# Designing a minibinder for a Niabella GIY-YIG protein

The target is a GIY-YIG nuclease family protein from Niabella, possibly a single domain of it. Its binding site is mostly helical, mixing aromatic and aliphatic side chains with polar and positively charged ones.

Target sequence: MMHYVYILFSQVTQRYYVGESAFPENRLAEHNTAKYAAASTRVAGDWVIRKLIQCKSRADALKIERYIKSMKSRKFIEQLINDPVFFANFKIIVKQRFDIEISG

Starting 72-residue minibinder: ESEEEAIEKIIAYGEEMVKNPTISADEFQLMFMSMLEKAGLSDEGKKILKAILSFLKIVLKMKKEDDDDEVQ

The predicted pose of the binder on its target:
């Protein structure tokens, strides 16, 4: 079953959020509804998806999510979203490091 | 050691260097290319590592110049 790493952005808070789900659109709706929102996303209701990274499993998505978060860099997130060459090279390193294939 | 193990070691070293960078992007590139050439890799192995060098060099520049805002 396909699983996704998703990157959300809130214009109001100017923050990014990285998560994973088999159903990213349903998860987006939960983030925008205060009673279902995680603590880190409860501060905004205007989240939009900026990037979907398709993985083959939840285990793969969790590894990709952790790798992205470990960078602790807003510019890294923005490059993943906006630069196709950067994303292509990201795909190469995750394949080499984790034997994970991704697309997006 | 196998080519795969050599590639993994070079990648791991490069990742460590970019997490808390102490050298310039140009110094990083020279060091990485030296490790790549000394490893005696196939043309395909070199192609893989050059793509990873391009990626890690960009990450290093970001870490030296960037806000460290974490995404939740």
């Amino acid at each position: 079953m396909m699983h996704y790493v998703y990157i959300l952005f809130s214009q109001v808070t100017q923050r990014y959020y990285v998560g994973e789900s088999a159903f990213p659109e349903n998860r987006l709706a939960e983030h925008n509804t205060a009673k279902y929102a995680a603590a880190s996303t409860r501060v905004a209701g205007d989240w939009v998806i900026r990037k979907l990274i398709q993985c083959k499993s939840r285990a793969d998505a969790l590894k990709i999510e952790r790798y992205i978060k470990s960078m602790k860099s807003r510019k890294f997130i923005e490059q993943l979203i906006n630069d196709p060459v950067f994303f292509a090279n990201f795909k190469i390193i995750v394949k080499q490091r984790f034997d994970i294939e991704i697309s997006g | 050691e196998s080519e795969e193990e050599a590639i993994e070691k070079i990648i791991a070293y490069g990742e460590e260097m970019v997490k808390n960078p102490t050298i310039s992007a140009d110094e990083f590139q020279l060091m990485f290319m030296s490790m790549l050439e000394k490893a005696g890799l196939s043309d395909e192995g070199k192609k893989i590592l050059k793509a990873i060098l391009s990626f890690l060099k960009i990450v290093l520049k970001m870490k030296k110049e960037d806000d460290d805002d974490e995404v939740q």

The binder's third helix lies against target F76, F86, F90, I92 and I93, while its first helix reaches Y67, I93, Q96 and R97. No binder here has been made or tested; all structures and binding effects are predictions.

Each variant is compared with its parent sequence, the best design so far. Replacements always refer to the binder.

## 1. I52->Y

After I52->Y, how well does this binder bind?

Prediction: Probably far less well.

In the third helix, binder I52 nestles against target I92, I93 and Q96. With tyrosine, the binder cannot be placed reliably. The larger, polar-tipped ring may not fit a space suited to isoleucine.

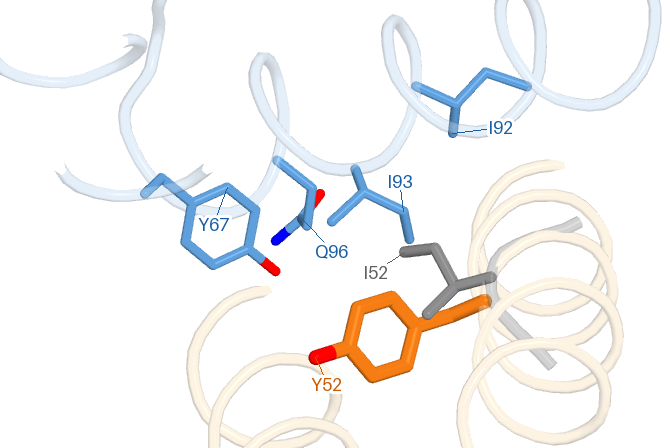
I52->Y near target I92, I93 and Q96, with the old side chain gray, the new one orange and target residues blue. Each close-up shows one of several predicted models, with close polar atoms joined by dashes; only those that persist from model to model count as bonds in the text.

## 2. E70->Y

How would you characterise the outcome of E70->Y?

Prediction: Essentially unchanged binding.

Binder E70, late in the third helix, has no lasting target contact. Tyrosine reaches target K72, S73, R74 and I77 and hydrogen-bonds to the S73 backbone, while binder I11 loses target I93. Added contacts need not improve a design, and E70 stays.

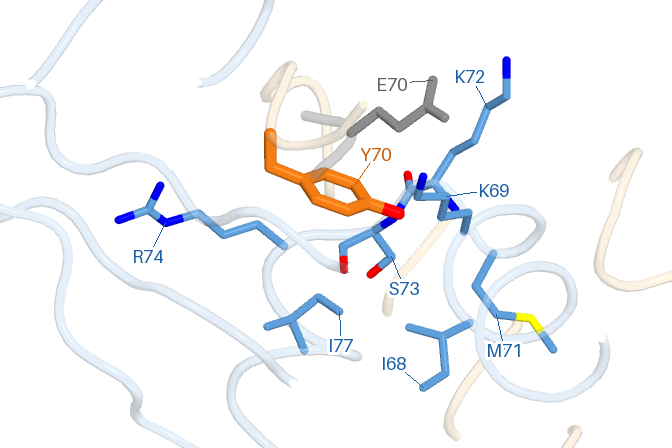
E70->Y near target K72, S73, R74 and I77.

## 3. E15->Q

Should you expect E15->Q to boost binding?

Prediction: No, expect little change.

First-helix E15 hydrogen-bonds to target Y67 and forms a salt bridge with R97. Glutamine hydrogen-bonds to both, suggesting that the charge is dispensable. The parent sequence stands.

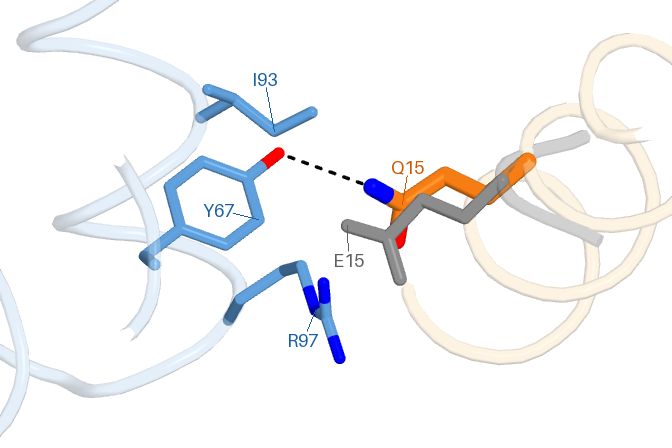
E15->Q beside target Y67, I93 and R97.

## 4. M62->L

What's the verdict on M62->L?

Prediction: Favorable, with much stronger binding.

Third-helix M62 touches target K75, F76, Q79 and F86. Leucine keeps only K75 and Q79, while binder I58 gains contact with Q79. The shorter, less flexible side chain may let the helix settle better. L62 is carried forward.

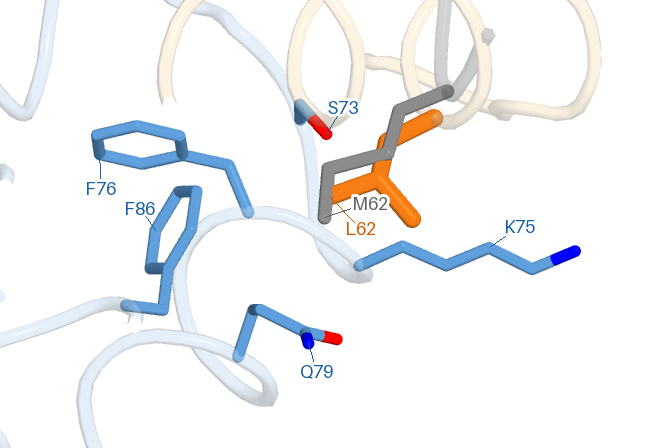
M62->L among target K75, F76, Q79 and F86.

## 5. D68->E

Relative to the parent sequence, would D68->E raise or lower binding?

Prediction: Lower it, most likely.

Third-helix D68 only grazes target K72, and the longer glutamate finds no steady partner. So small a difference does not explain the decline. The variant is set aside.

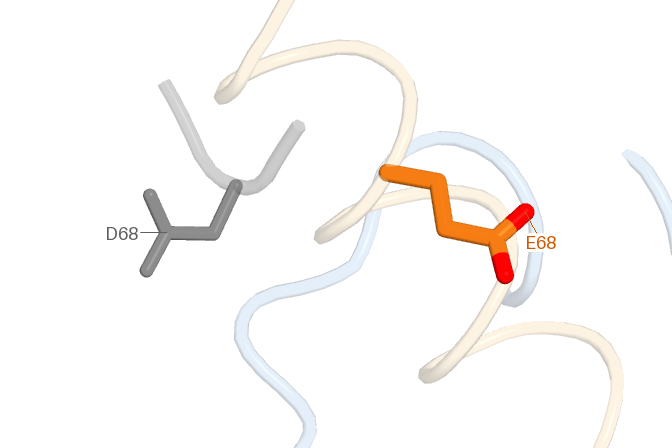
D68->E, with the old binder laid onto the new pose and no target residue close enough to draw.

## 6. F55->M

How well does the binder bind after F55->M?

Prediction: Probably less well than before.

Third-helix F55 meets target F76, F86, N89, F90 and I93. Methionine misses F76. Binder A51 gains a backbone hydrogen bond to target N89 but loses I92, and binder E15 loses target I93. A flat ring plausibly fills this aromatic cluster better, and F55 stays.

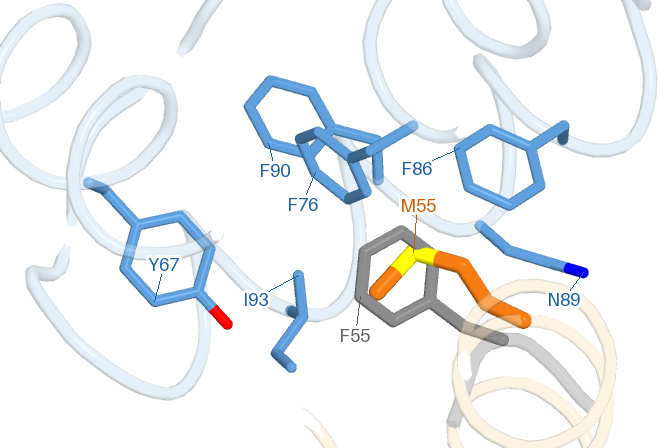
F55->M among target F76, F86, N89, F90 and I93.

## 7. I58->T

What is the binding outcome of I58->T?

Prediction: Improved binding.

At this third-helix position, both side chains rest against target Q79 and F86, so the contacts leave the gain unexplained. A smaller, polar residue may be more comfortable beside the glutamine. T58 joins the parent sequence.

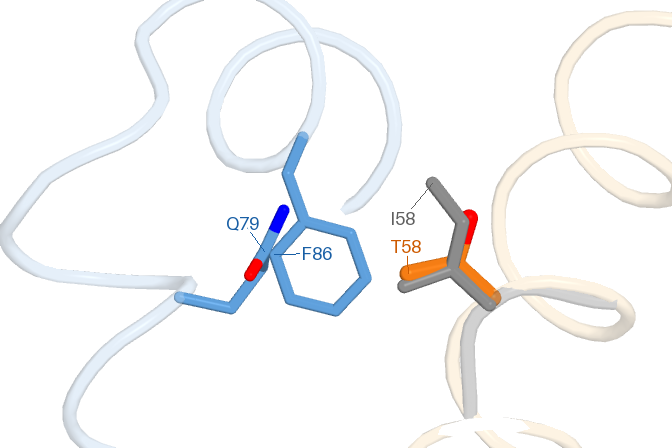
I58->T beside target Q79 and F86.

## 8. I48->E

Is I48->E likely to boost binding?

Prediction: No, expect a steep decline.

Third-helix I48 leans on target Q96, whereas glutamate merely brushes I92 and Q96. Binder L62 gains target F86, but binder E15 and T58 lose I93 and Q79, respectively. Trading nonpolar packing for a charge seems to unsettle the interface, so I48 remains.

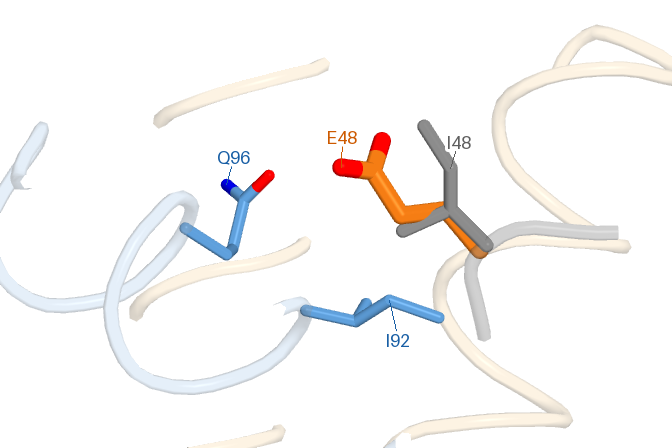
I48->E near target I92 and Q96.

## 9. F55->L/K63->R

What's the binding verdict on F55->L/K63->R?

Prediction: Unfavorable, with much weaker binding.

In the parent's third helix, F55 occupies the aromatic cluster and K63 hydrogen-bonds to the backbone of target M71. The variant has no dependable bound arrangement. Losing the ring may hurt, as in variant 6, but the bulkier arginine could also contribute.

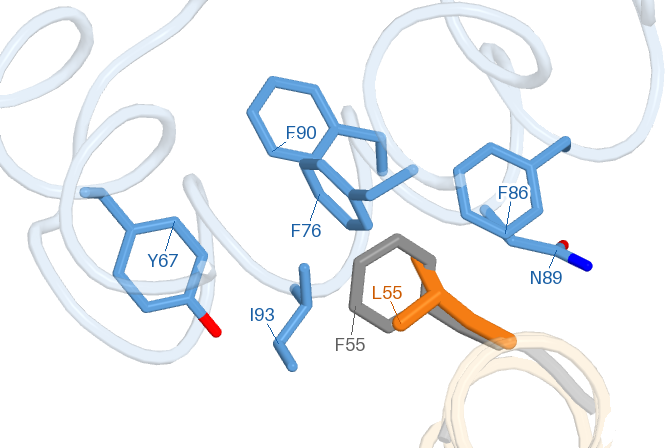
F55->L among target F76, F86, F90 and I93.

## 10. S2->T

Would you expect S2->T to raise or lower binding?

Prediction: Neither; binding likely stays about the same.

Position 2 sits in a loop at the binder's start. Neither serine nor threonine, with its extra methyl group, holds a target contact. S2 is retained.

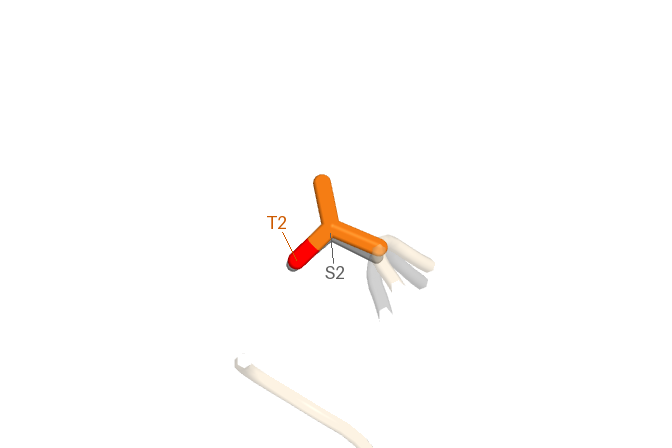
S2->T, with no target residue near enough to draw.

## 11. D66->R

After D66->R, how well does this binder bind?

Prediction: Probably about as well as before.

Third-helix D66 hydrogen-bonds to target S73 and the backbone of R74 and K75. Arginine reverses the charge and gives up these contacts. Perhaps the bonds are worth little in competition with water. The parent keeps D66.

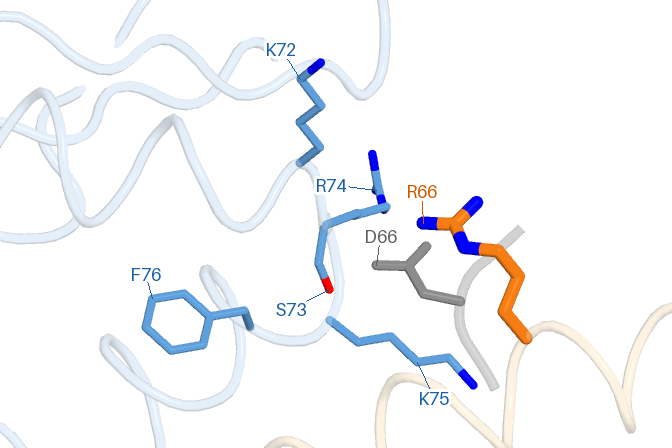
D66->R near target S73, R74 and K75.

## 12. G40->N

How would you describe the effect of G40->N?

Prediction: Essentially unchanged binding.

Binder G40 lies in a loop with no stable target contact, and adding asparagine's amide creates none. The replacement is not kept.

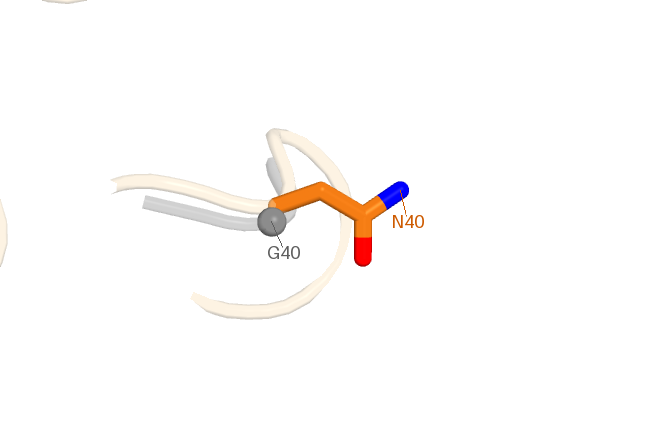
G40->N, with no target residue within drawing range.

## 13. D69->E

Should you expect a boost from D69->E?

Prediction: No, expect similar binding.

This third-helix replacement lengthens the side chain and preserves its charge. Neither acid engages the target steadily in this comparison, and D69 stays.

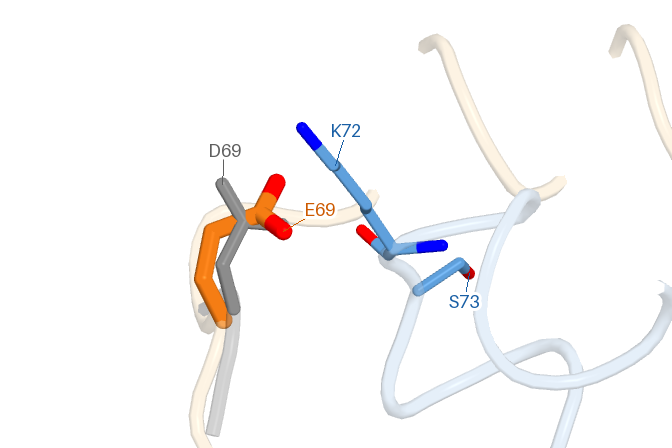
D69->E with target K72 and S73.

## 14. V59->A/D68->E

What's the verdict on V59->A/D68->E?

Prediction: Favorable, with stronger binding.

Third-helix V59 touches target F76 and F86; alanine keeps only F76. Position 68 has no steady contact either way. Binder E4 gains a hydrogen bond to target Q96, which binder I7 now touches, and binder K63 shifts its hydrogen bond from the backbone of target M71 to that of K72.

Alanine's small size may help the helices reseat, especially since D68->E alone fares worse in an earlier parent. However, V59->A is not tried alone, so the credit belongs to the pair. Both are carried forward.

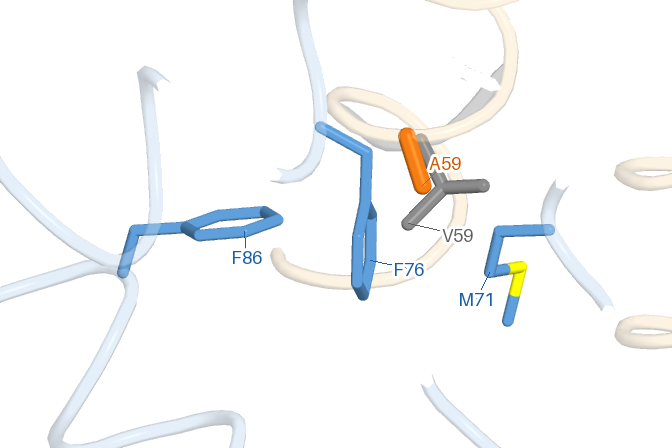
V59->A near target M71, F76 and F86.

## 15. L56->F

Would L56->F raise or lower binding relative to the parent sequence?

Prediction: Lower it, most likely.

Both side chains reach target I93 from the third helix. With phenylalanine, binder V18 gains target M71, but binder I11 and E15 lose I93, and E4 loses its bond to Q96. The ring may nudge the first helix aside. L56 remains.

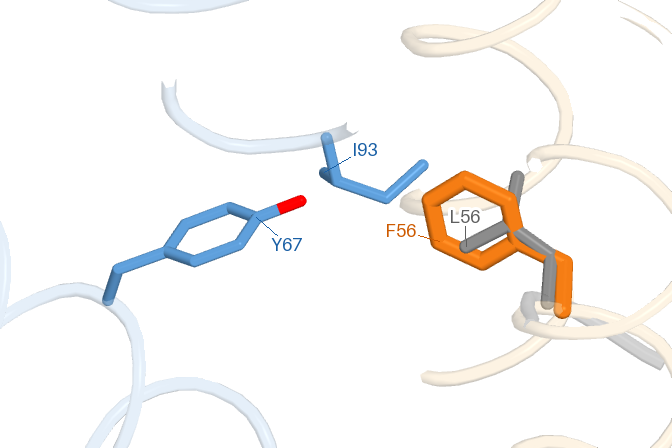
L56->F beside target Y67 and I93.

## 16. E4->Q/T22->E

How well does the binder bind after E4->Q/T22->E?

Prediction: Probably about as well as before.

First-helix Q4 preserves the hydrogen bond to target Q96 and adds one to its backbone, while loop position 22 stays disengaged. Binder K63 regains the target M71 backbone, and binder I7 loses Q96. These changes may offset each other, and neither replacement is kept.

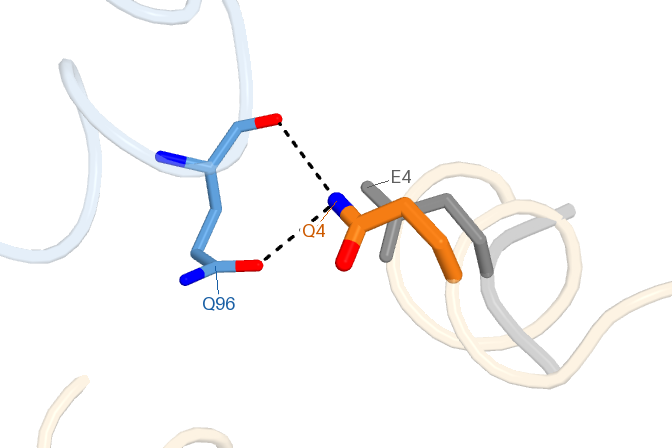
E4->Q beside target Q96.

## What this target wants from a binder

The best design overall carries I58->T/V59->A/M62->L/D68->E. Its interface is modelled confidently, and it is predicted to bind far better than the start.

Final sequence: ESEEEAIEKIIAYGEEMVKNPTISADEFQLMFMSMLEKAGLSDEGKKILKAILSFLKTALKLKKEDDEDEVQ

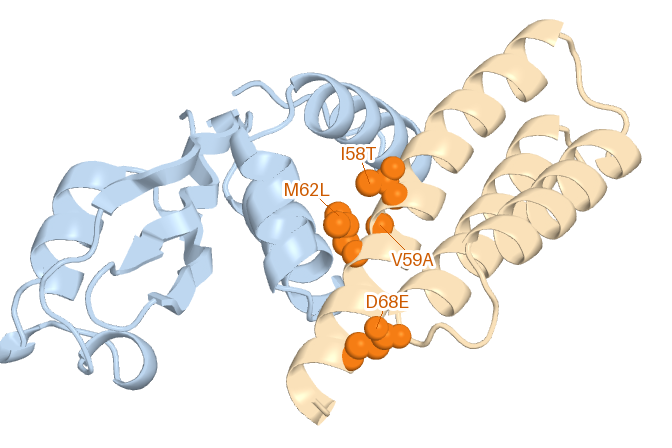
The final complex, with the target pale blue, the binder pale orange and side chains that differ from the start as orange spheres.

The predictions favor a nonpolar core on the binder's third helix: aromatic F55 against target F76, F86 and F90, and aliphatic I48, I52 and L56 along target I92, I93 and Q96. Farther along, they favor compact side chains: threonine at 58, leucine at 62 and, paired with E68, alanine at 59.

Polar positions appear more forgiving. Either glutamate or glutamine at binder position 15 suits target Y67 and R97, and neither adding contacts at 70 nor removing them at 66 changes much. The replacements to avoid, as modelled, are bulky rings at 52 or 56, an acid at 48, loss of the ring at 55, and D68->E on its own.